# Mutating a minibinder against ribosome-binding factor A

The target was ribosome-binding factor A from Acidobacteriaceae.

Target sequence: MPEHRAREHHRNRVQDTLREEISVIIDGELSDPRIGSATCTEVTLEPGGKSGHAYIQVVGDEAEEQSTLEGLVAARGYIRSQLLMRLGVRHLPEISFHIDSSEKINARMDTLLTRMKKRSARRANSQSGAART

Starting binder: QNIRVRIFLMEDGKTVMFRFEKYSYYGHKKKTVEVIMSKEEFEELVDSDEDYVLIAEFLKALGDEEFNEDVFDFLIEYLKKR

Structure prediction before any mutation:
């Protein structure tokens, strides 16, 4: 493979492996009661290999997202230790944890879009009816 | 259409990021744009039905057609003003 494709392919594999392992850890291996039902949806690694980002989808409302975030931050050292051991690596980027609210926000956008389409259709029908004799 | 919109509450609990991702036919990421705002700005945005509907309409337009860079640039400029 071309050199830039090989680096991109390797990075994608590492990111996907981290995503899977983080999901396993947070789904059943943390005892912190702040951590709700959650799944890691994505991991991105910054160039240079010093930092990475894990994006966590949480079941529940905003309060459960915030509670889970606090628990994950508190458990960061443990999660890092588990990842190092499971991956058998000597070095791991610093992982920041972020809440993935994409699904909840998109669902609200879809709801609002449907509501606005109904209002526009009713307004157009009313104006059309009023314009006719 | 191959635009994906992701929305994140960052680790500090105070920052929201919109990430707009364009993908190729085989799933390779072609373009990514990130827009950052405070959580308070985001809450004002999503509490305004007018702003929320406008954003949703742009996202739908991007998803229903081939990527239109002018529509995308307008959406990004709109979000950055917030």
């Amino acid at each position: 493979m071309p050199e830039h494709r090989a680096r991109e392919h390797h990075r994608n594999r590492v990111q996907d492996t981290l995503r899977e392992e983080i999901s396993v850890i947070i789904d059943g291996e943390l005892s912190d009661p702040r951590i709700g039902s959650a799944t890691c949806t994505e991991v991105t690694l910054e160039p240079g290999g010093k930092s990475g980002h894990a994006y966590i989808q949480v079941v529940g409302d905003e309060a459960e997202e915030q509670s889970t975030l606090e628990g994950l931050v508190a458990a960061r050292g443990y999660i890092r230790s588990q990842l190092l051991m499971r991956l058998g690596v000597r070095h791991l980027p610093e992982i920041s944890f972020h809440i993935d609210s994409s699904e909840k926000i998109n669902a609200r956008m879809d709801t609002l879009l449907t509501r606005m389409k109904k209002r526009s259709a009713r307004r157009a029908n009313s104006q059309s009816g009023a314009a006719r004799t | 259409q191959n635009i994906r919109v992701r929305i994140f509450l960052m680790e500090d609990g105070k920052t929201v990021m919109f990430r707009f991702e364009k993908y190729s036919y085989y799933g390779h990421k072609k373009k990514t744009v990130e827009v950052i705002m405070s959580k308070e700005e985001f809450e004002e945005l999503v509490d305004s039905d007018e702003d929320y509907v406008l954003i949703a309409e742009f996202l739908k337009a991007l998803g229903d057609e081939e990527f239109n860079e002018d529509v995308f640039d307008f959406l990004i400029e709109y979000l950055k003003k917030r």

All structures and effects on binding described here were computed, and none was tested by experiment.

## Step 1: Y52→F/L59→M

Y52→F/L59→M was superior to the starting design by the score and became the incumbent. In the binder's second helix, F52 kept the tyrosine's contacts with target R108, M109 and L112, and M59 replaced leucine against target M109. This largely nonpolar surface may have had no use for a hydroxyl, although neither mutation was tested alone.

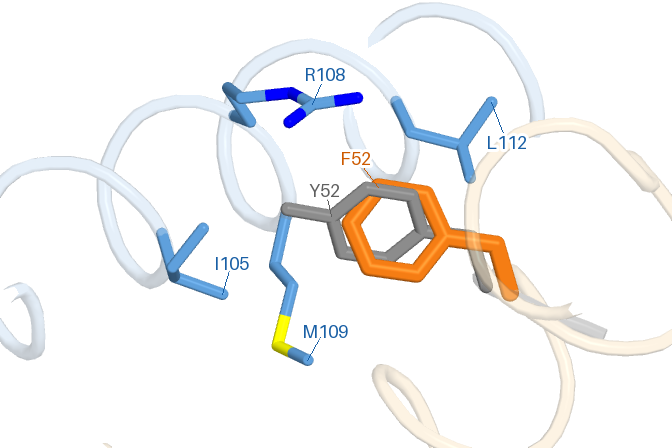
Y52→F beside target I105, R108, M109 and L112, with the old side chain gray, the new one orange and target residues blue. Dashes in these pictures mark polar contacts in a single prediction; the text follows the consensus of the predictions, so the two can differ.

## Step 2: F8→I/E11→G/I55→E

F8→I/E11→G/I55→E was expected to be a much weaker binder, and no reliable complex emerged. In the incumbent, first-strand F8 lay against target Y55, I99 and D100, while I55 grazed target M109. The binder's loop residue E11 touched target V73, paired with R76 and hydrogen-bonded to the F97 backbone. Glycine offered no side chain for those contacts.

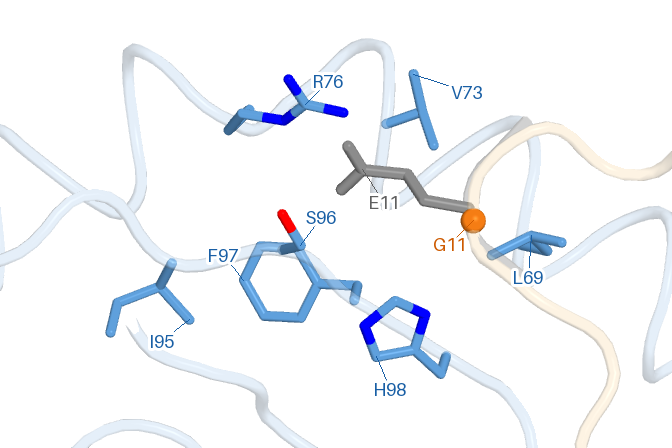
E11→G with target V73, R76, S96, F97 and H98.

## Step 3: E11→Q/E57→W

E11→Q/E57→W scored about level with the incumbent, which was retained. Q11 lost the salt bridge to target R76 but preserved the packing and hydrogen bonds, suggesting that length and polarity mattered more than charge. In the second helix, W57 touched target L113 as glutamate had.

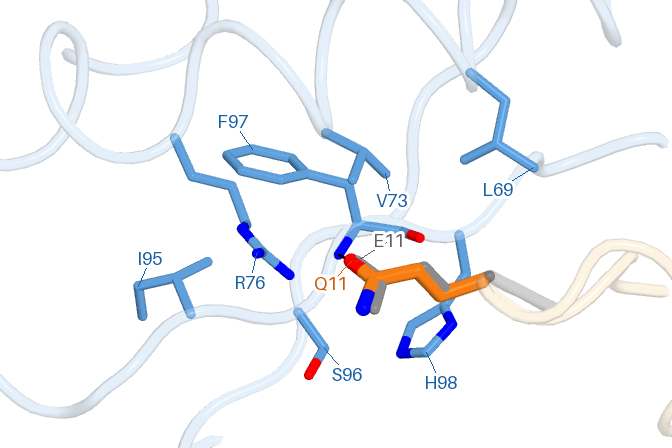
E11→Q with target V73, R76, F97 and H98.

## Step 4: R6→Y/A56→V

R6→Y/A56→V was expected to be a stronger binder and became the incumbent. First-strand position 6 exchanged salt bridges with target E42 and D100 for packing on S102. V56 kept alanine's contact with target M109, while binder V53 took over contact with L113. Binder D49 gained a salt bridge to target R108 and packing on L112. A better-seated second helix may have outweighed the lost charge pairs.

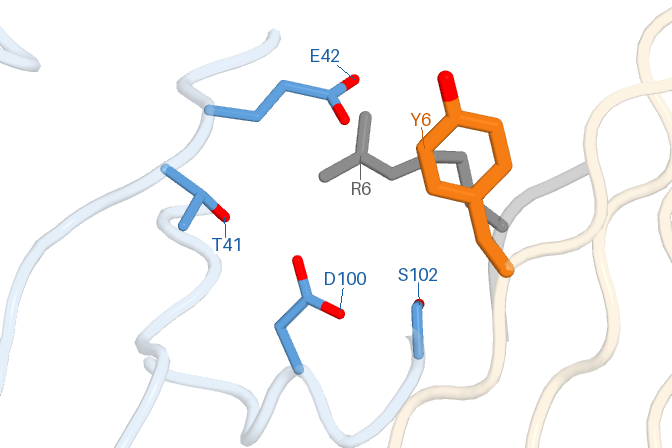
R6→Y near target T41, E42, D100 and S102.

## Step 5: F42→D/E50→F

F42→D/E50→F was far inferior by the score. First-helix F42 had brushed target I105, and second-helix E50 had paired with target R119. Neither replacement held a consistent contact. The binder shifted, and its F52 left target M109, perhaps because a charge at position 42 disturbed the nonpolar face.

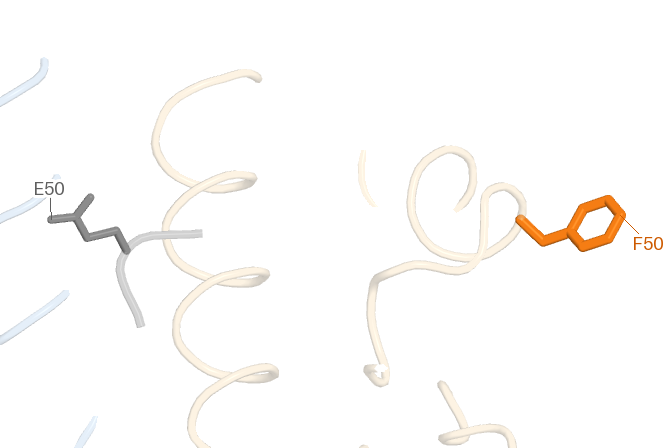
E50→F, with the old binder laid onto the new pose and no target residue close enough to draw.

## Step 6: F8→H/D49→F

F8→H/D49→F was expected to be a weaker binder. H8 still met target Y55 and D100, but with a smaller, more polar ring. In the loop before the second helix, F49 packed against target R108 and M109, giving up aspartate's salt bridge to R108. Either change could have accounted for the decline.

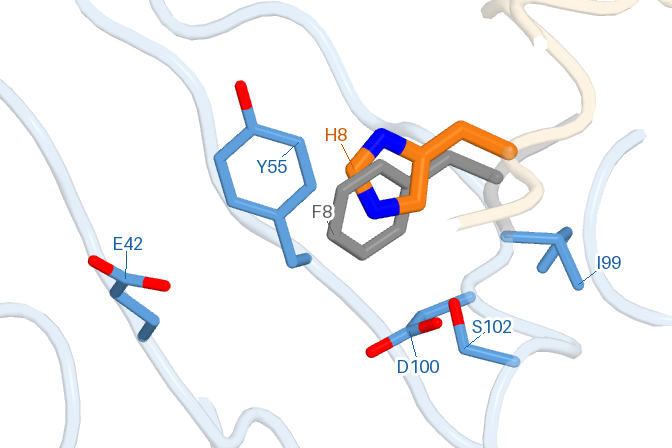
F8→H among target E42, Y55, I99 and D100.

## Step 7: V5→N/E11→T/M17→F

V5→N/E11→T/M17→F scored far below the incumbent and gave no dependable binding arrangement. The backbone of first-strand V5 had hydrogen-bonded to target N106, and second-strand M17 had only skimmed target Y55. Threonine was probably too short to reproduce all of E11's contacts, though three simultaneous mutations obscured the cause.

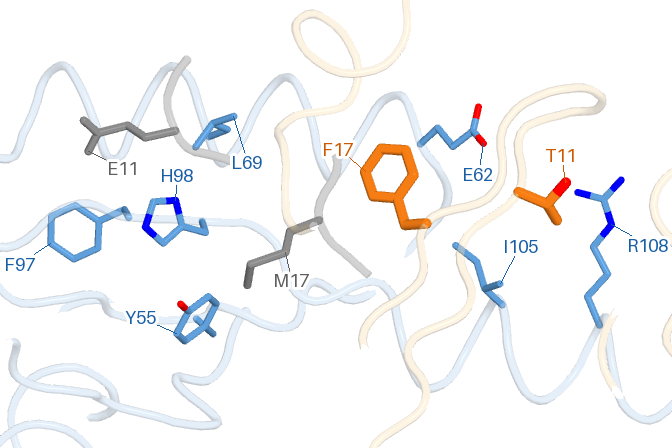
E11→T/M17→F laid onto the earlier design's pose, with target Y55, L69, F97 and H98.

## Step 8: M10→F/E11→D

For M10→F/E11→D, much weaker binding was predicted. In the binder's loop, F10 rested on target H98 as methionine had. D11 contacted only H98, losing target V73, R76, S96 and F97. Since aspartate kept the charge but lacked one methylene, insufficient reach was the likely problem.

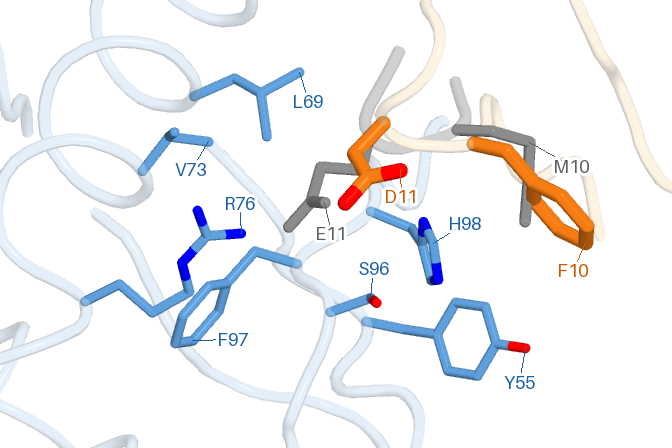
E11→D/M10→F with target V73, R76, F97 and H98.

## Step 9: I7→N/F8→V

I7→N/F8→V was inferior by the score. In the first strand, N7 added a hydrogen bond to target S101 but lost the backbone-to-backbone pairing with S102, and put a polar group against I105. V8 touched target Y55, H98 and D100, yet presumably covered them less well than an aromatic ring could.

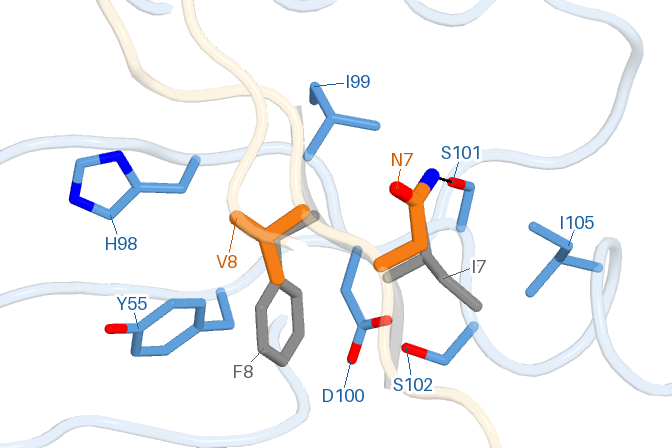
I7→N/F8→V beside target Y55, D100, S101, S102 and I105.

## Step 10: M10→Q/E11→T

M10→Q/E11→T was expected to bind far more weakly. Q10 replaced packing on target H98 with a hydrogen bond. T11 hydrogen-bonded to target F97 and H98 but reached neither V73 nor R76. Hydrogen bonds apparently could not make up for a shorter side chain and reduced nonpolar contact.

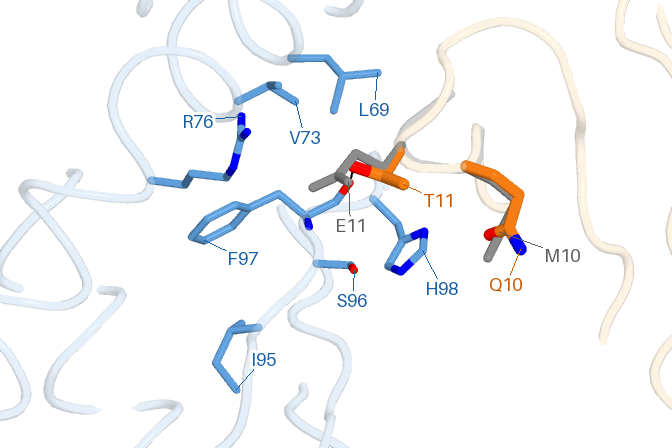
E11→T/M10→Q with target V73, R76, F97 and H98.

## Step 11: F8→L/L9→V/E57→Q

By the score, F8→L/L9→V/E57→Q was greatly inferior. L8 still touched target Y55 and D100, and Q57 still touched L113. First-strand V9 kept the backbone pairing with target I99 but no longer packed against it. These small contact changes did not explain so large a drop.

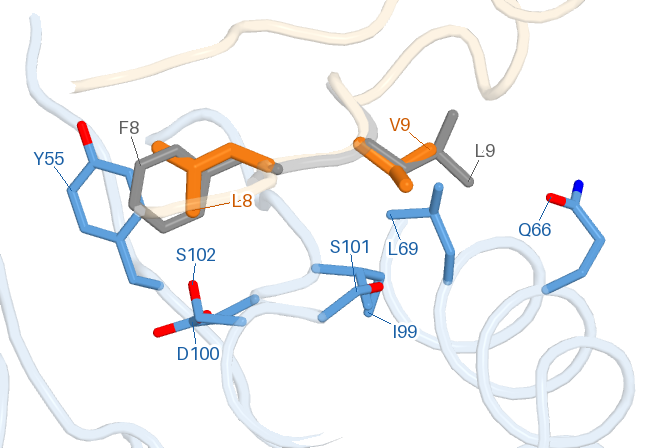
F8→L/L9→V near target Y55, I99, D100 and S101.

## Step 12: F8→L/K39→P/E50→R

F8→L/K39→P/E50→R was expected to be a far weaker binder, and its placement on the target was uncertain. Besides removing the ring at position 8, it replaced K39, which had grazed target Q66, with a proline that might have strained the first helix. It also reversed the charge that had paired with target R119.

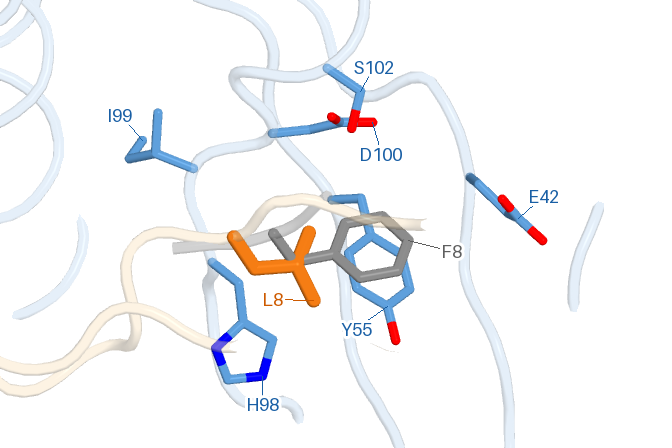
F8→L with target Y55, H98, I99 and D100.

## Step 13: Y6→L/L9→M/F52→Y

Y6→L/L9→M/F52→Y left the score essentially unchanged, so the incumbent stayed. L6 made only glancing contact with target E42 and S102. M9 kept the backbone pairing with target I99 while its side chain packed on S101 instead. Y52 covered target I105 and M109 as phenylalanine had, suggesting that the hydroxyl removed in step 1 mattered little.

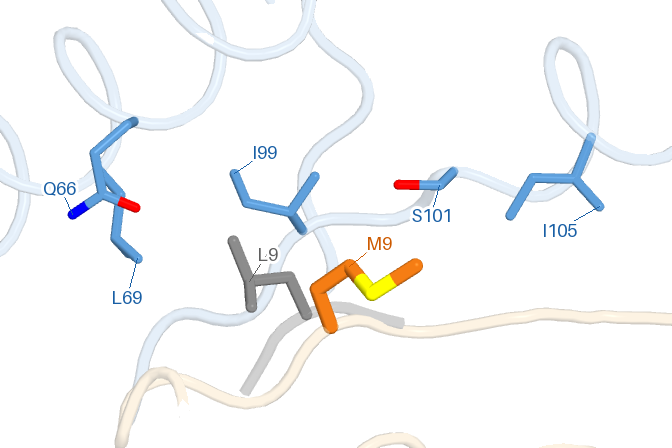
L9→M beside target L69, I99 and S101.

## Step 14: F8→Y/L9→R/F42→I

Predicted binding was much weaker for F8→Y/L9→R/F42→I. Y8 retained contact with target Y55 and D100. R9 gained a salt bridge to target E65 and a hydrogen bond to S101 but stopped packing on I99, while I42 lost the light contact with I105. The new polar bonds may not have repaid the cost of shielding arginine from water.

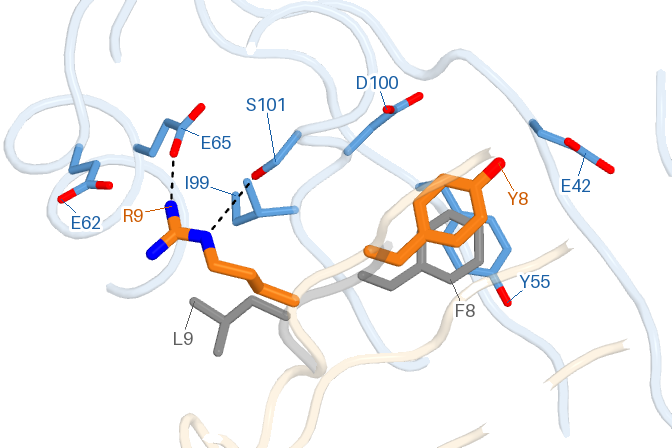
L9→R/F8→Y with target Y55, E65, I99 and S101.

## Step 15: I7→V/M10→F/D49→E

I7→V/M10→F/D49→E was superior by the score and replaced the incumbent. V7 preserved the backbone pairing with target S101 and S102 and the packing on I105, while F10 lay against H98. The longer E49 formed salt bridges with both target R108 and R115, a plausible source of the gain. The presence of F10 here also pointed to D11 as the liability in step 8.

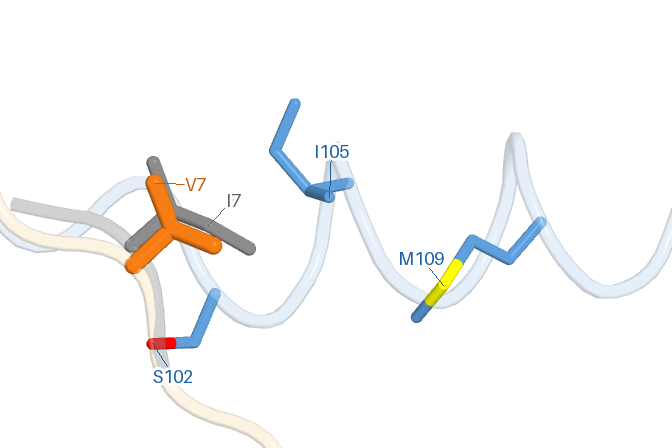
I7→V beside target S102, I105 and M109.

## Step 16: L9→V/E77→D

L9→V/E77→D was expected to bind about as well as the incumbent, which remained in place. V9 maintained the backbone pairing with target I99, and third-helix position 77 had no persistent target contact in either form. This tolerance of valine cast suspicion on F8→L or E57→Q in step 11.

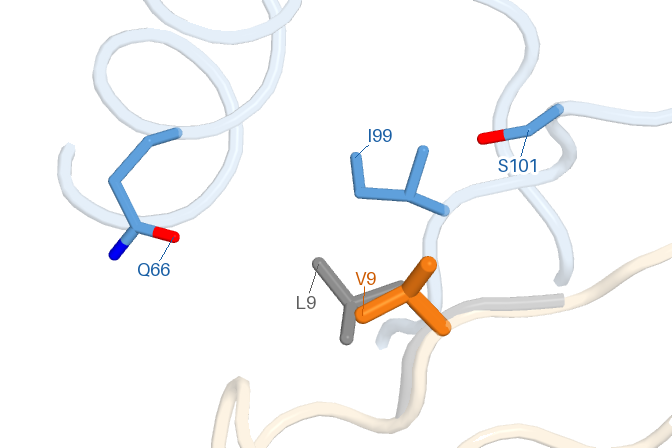
L9→V near target Q66, I99 and S101.

## Step 17: E11→L/D12→I/V53→E

E11→L/D12→I/V53→E proved far inferior by the score, with no trustworthy model of the complex. Leucine could not supply E11's side-chain hydrogen bond to the target F97 backbone, and loop residue D12 had made no lasting target contact. Second-helix V53 had nestled among target L112, L113 and M116, probably a poor setting for a charge.

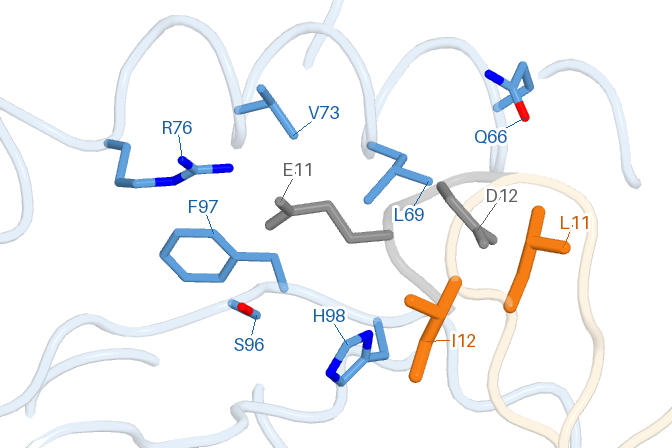
E11→L/D12→I laid onto the earlier design's pose, with target V73, R76, F97 and H98.

## Step 18: D12→I/E57→M

D12→I/E57→M was expected to be a much weaker binder. I12 newly packed on target Y55 and H98, while M57 loosened the contact with L113. The binder moved, and its L9 replaced V7 as backbone partner of target S101. The new hydrophobic contact may have drawn the strand out of register.

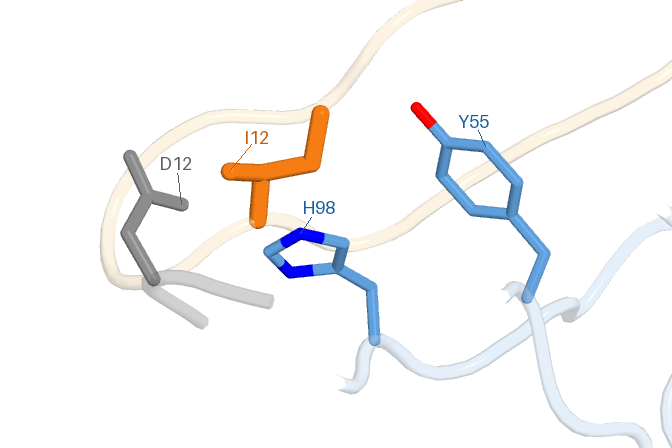
D12→I with target Y55 and H98, the old binder laid onto the new pose.

## Step 19: L9→V/E11→L/I55→F

L9→V/E11→L/I55→F scored far lower than the incumbent. V9 still paired with target I99, and second-helix F55, like isoleucine, made no sustained target contact. L11 packed on target L69 but lost V73, S96, R76 and the hydrogen bond to the F97 backbone. Those losses were the likeliest cause, although F55 could have disturbed the binder's own packing.

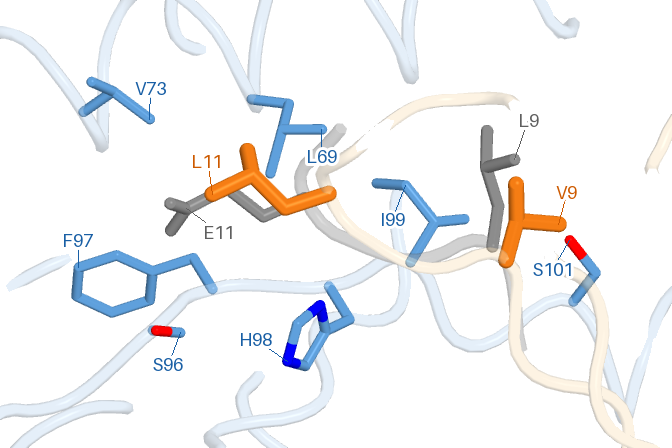
E11→L/L9→V with target L69, V73, F97 and I99.

## The final design and the target's preferences

The best design came from step 15 and carried R6→Y/I7→V/M10→F/D49→E/Y52→F/A56→V/L59→M. It was far superior to the start by the score, with a confidently modeled interface.

Final binder: QNIRVYVFLFEDGKTVMFRFEKYSYYGHKKKTVEVIMSKEEFEELVDSEEDFVLIVEFMKALGDEEFNEDVFDFLIEYLKKR

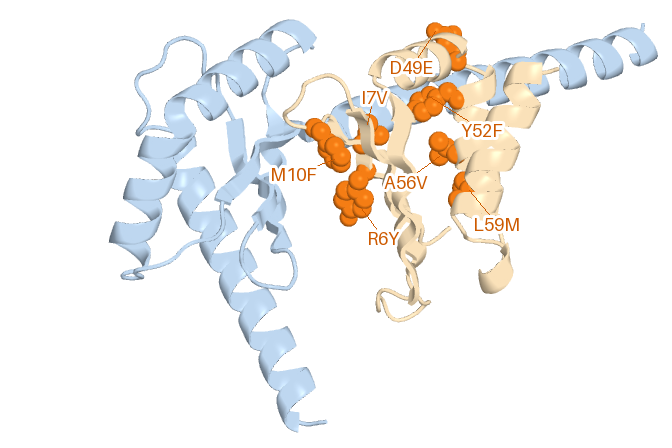
The final complex, with the target pale blue, the binder pale orange and side chains that differ from the start as orange spheres.

The predictions favored a binder strand paired through positions 7 and 9 with target I99, S101 and S102. They favored valine or isoleucine at 7, phenylalanine at 8 against target Y55, and a nonpolar residue at 10 against H98. Position 9 tolerated leucine, valine or methionine. At 11, the preference was for glutamate or glutamine, long enough to touch target V73 and able to hydrogen-bond to the F97 backbone. Every variant replacing F8, or making position 11 shorter or nonpolar, scored lower, although each carried other mutations.

Along the target's helix, the predictions favored an aromatic residue at binder position 52 and valines at 53 and 56, covering target I105, M109, L112, L113 and M116. Binder E49 complemented target R108 and R115 at the edge of this patch. Less certainly, the predictions argued against charges at binder positions 9, 42 and 53, isoleucine at 12, and replacing E50. Added salt bridges or hydrogen bonds did not rescue variants that gave up nonpolar packing along the strand and its loop.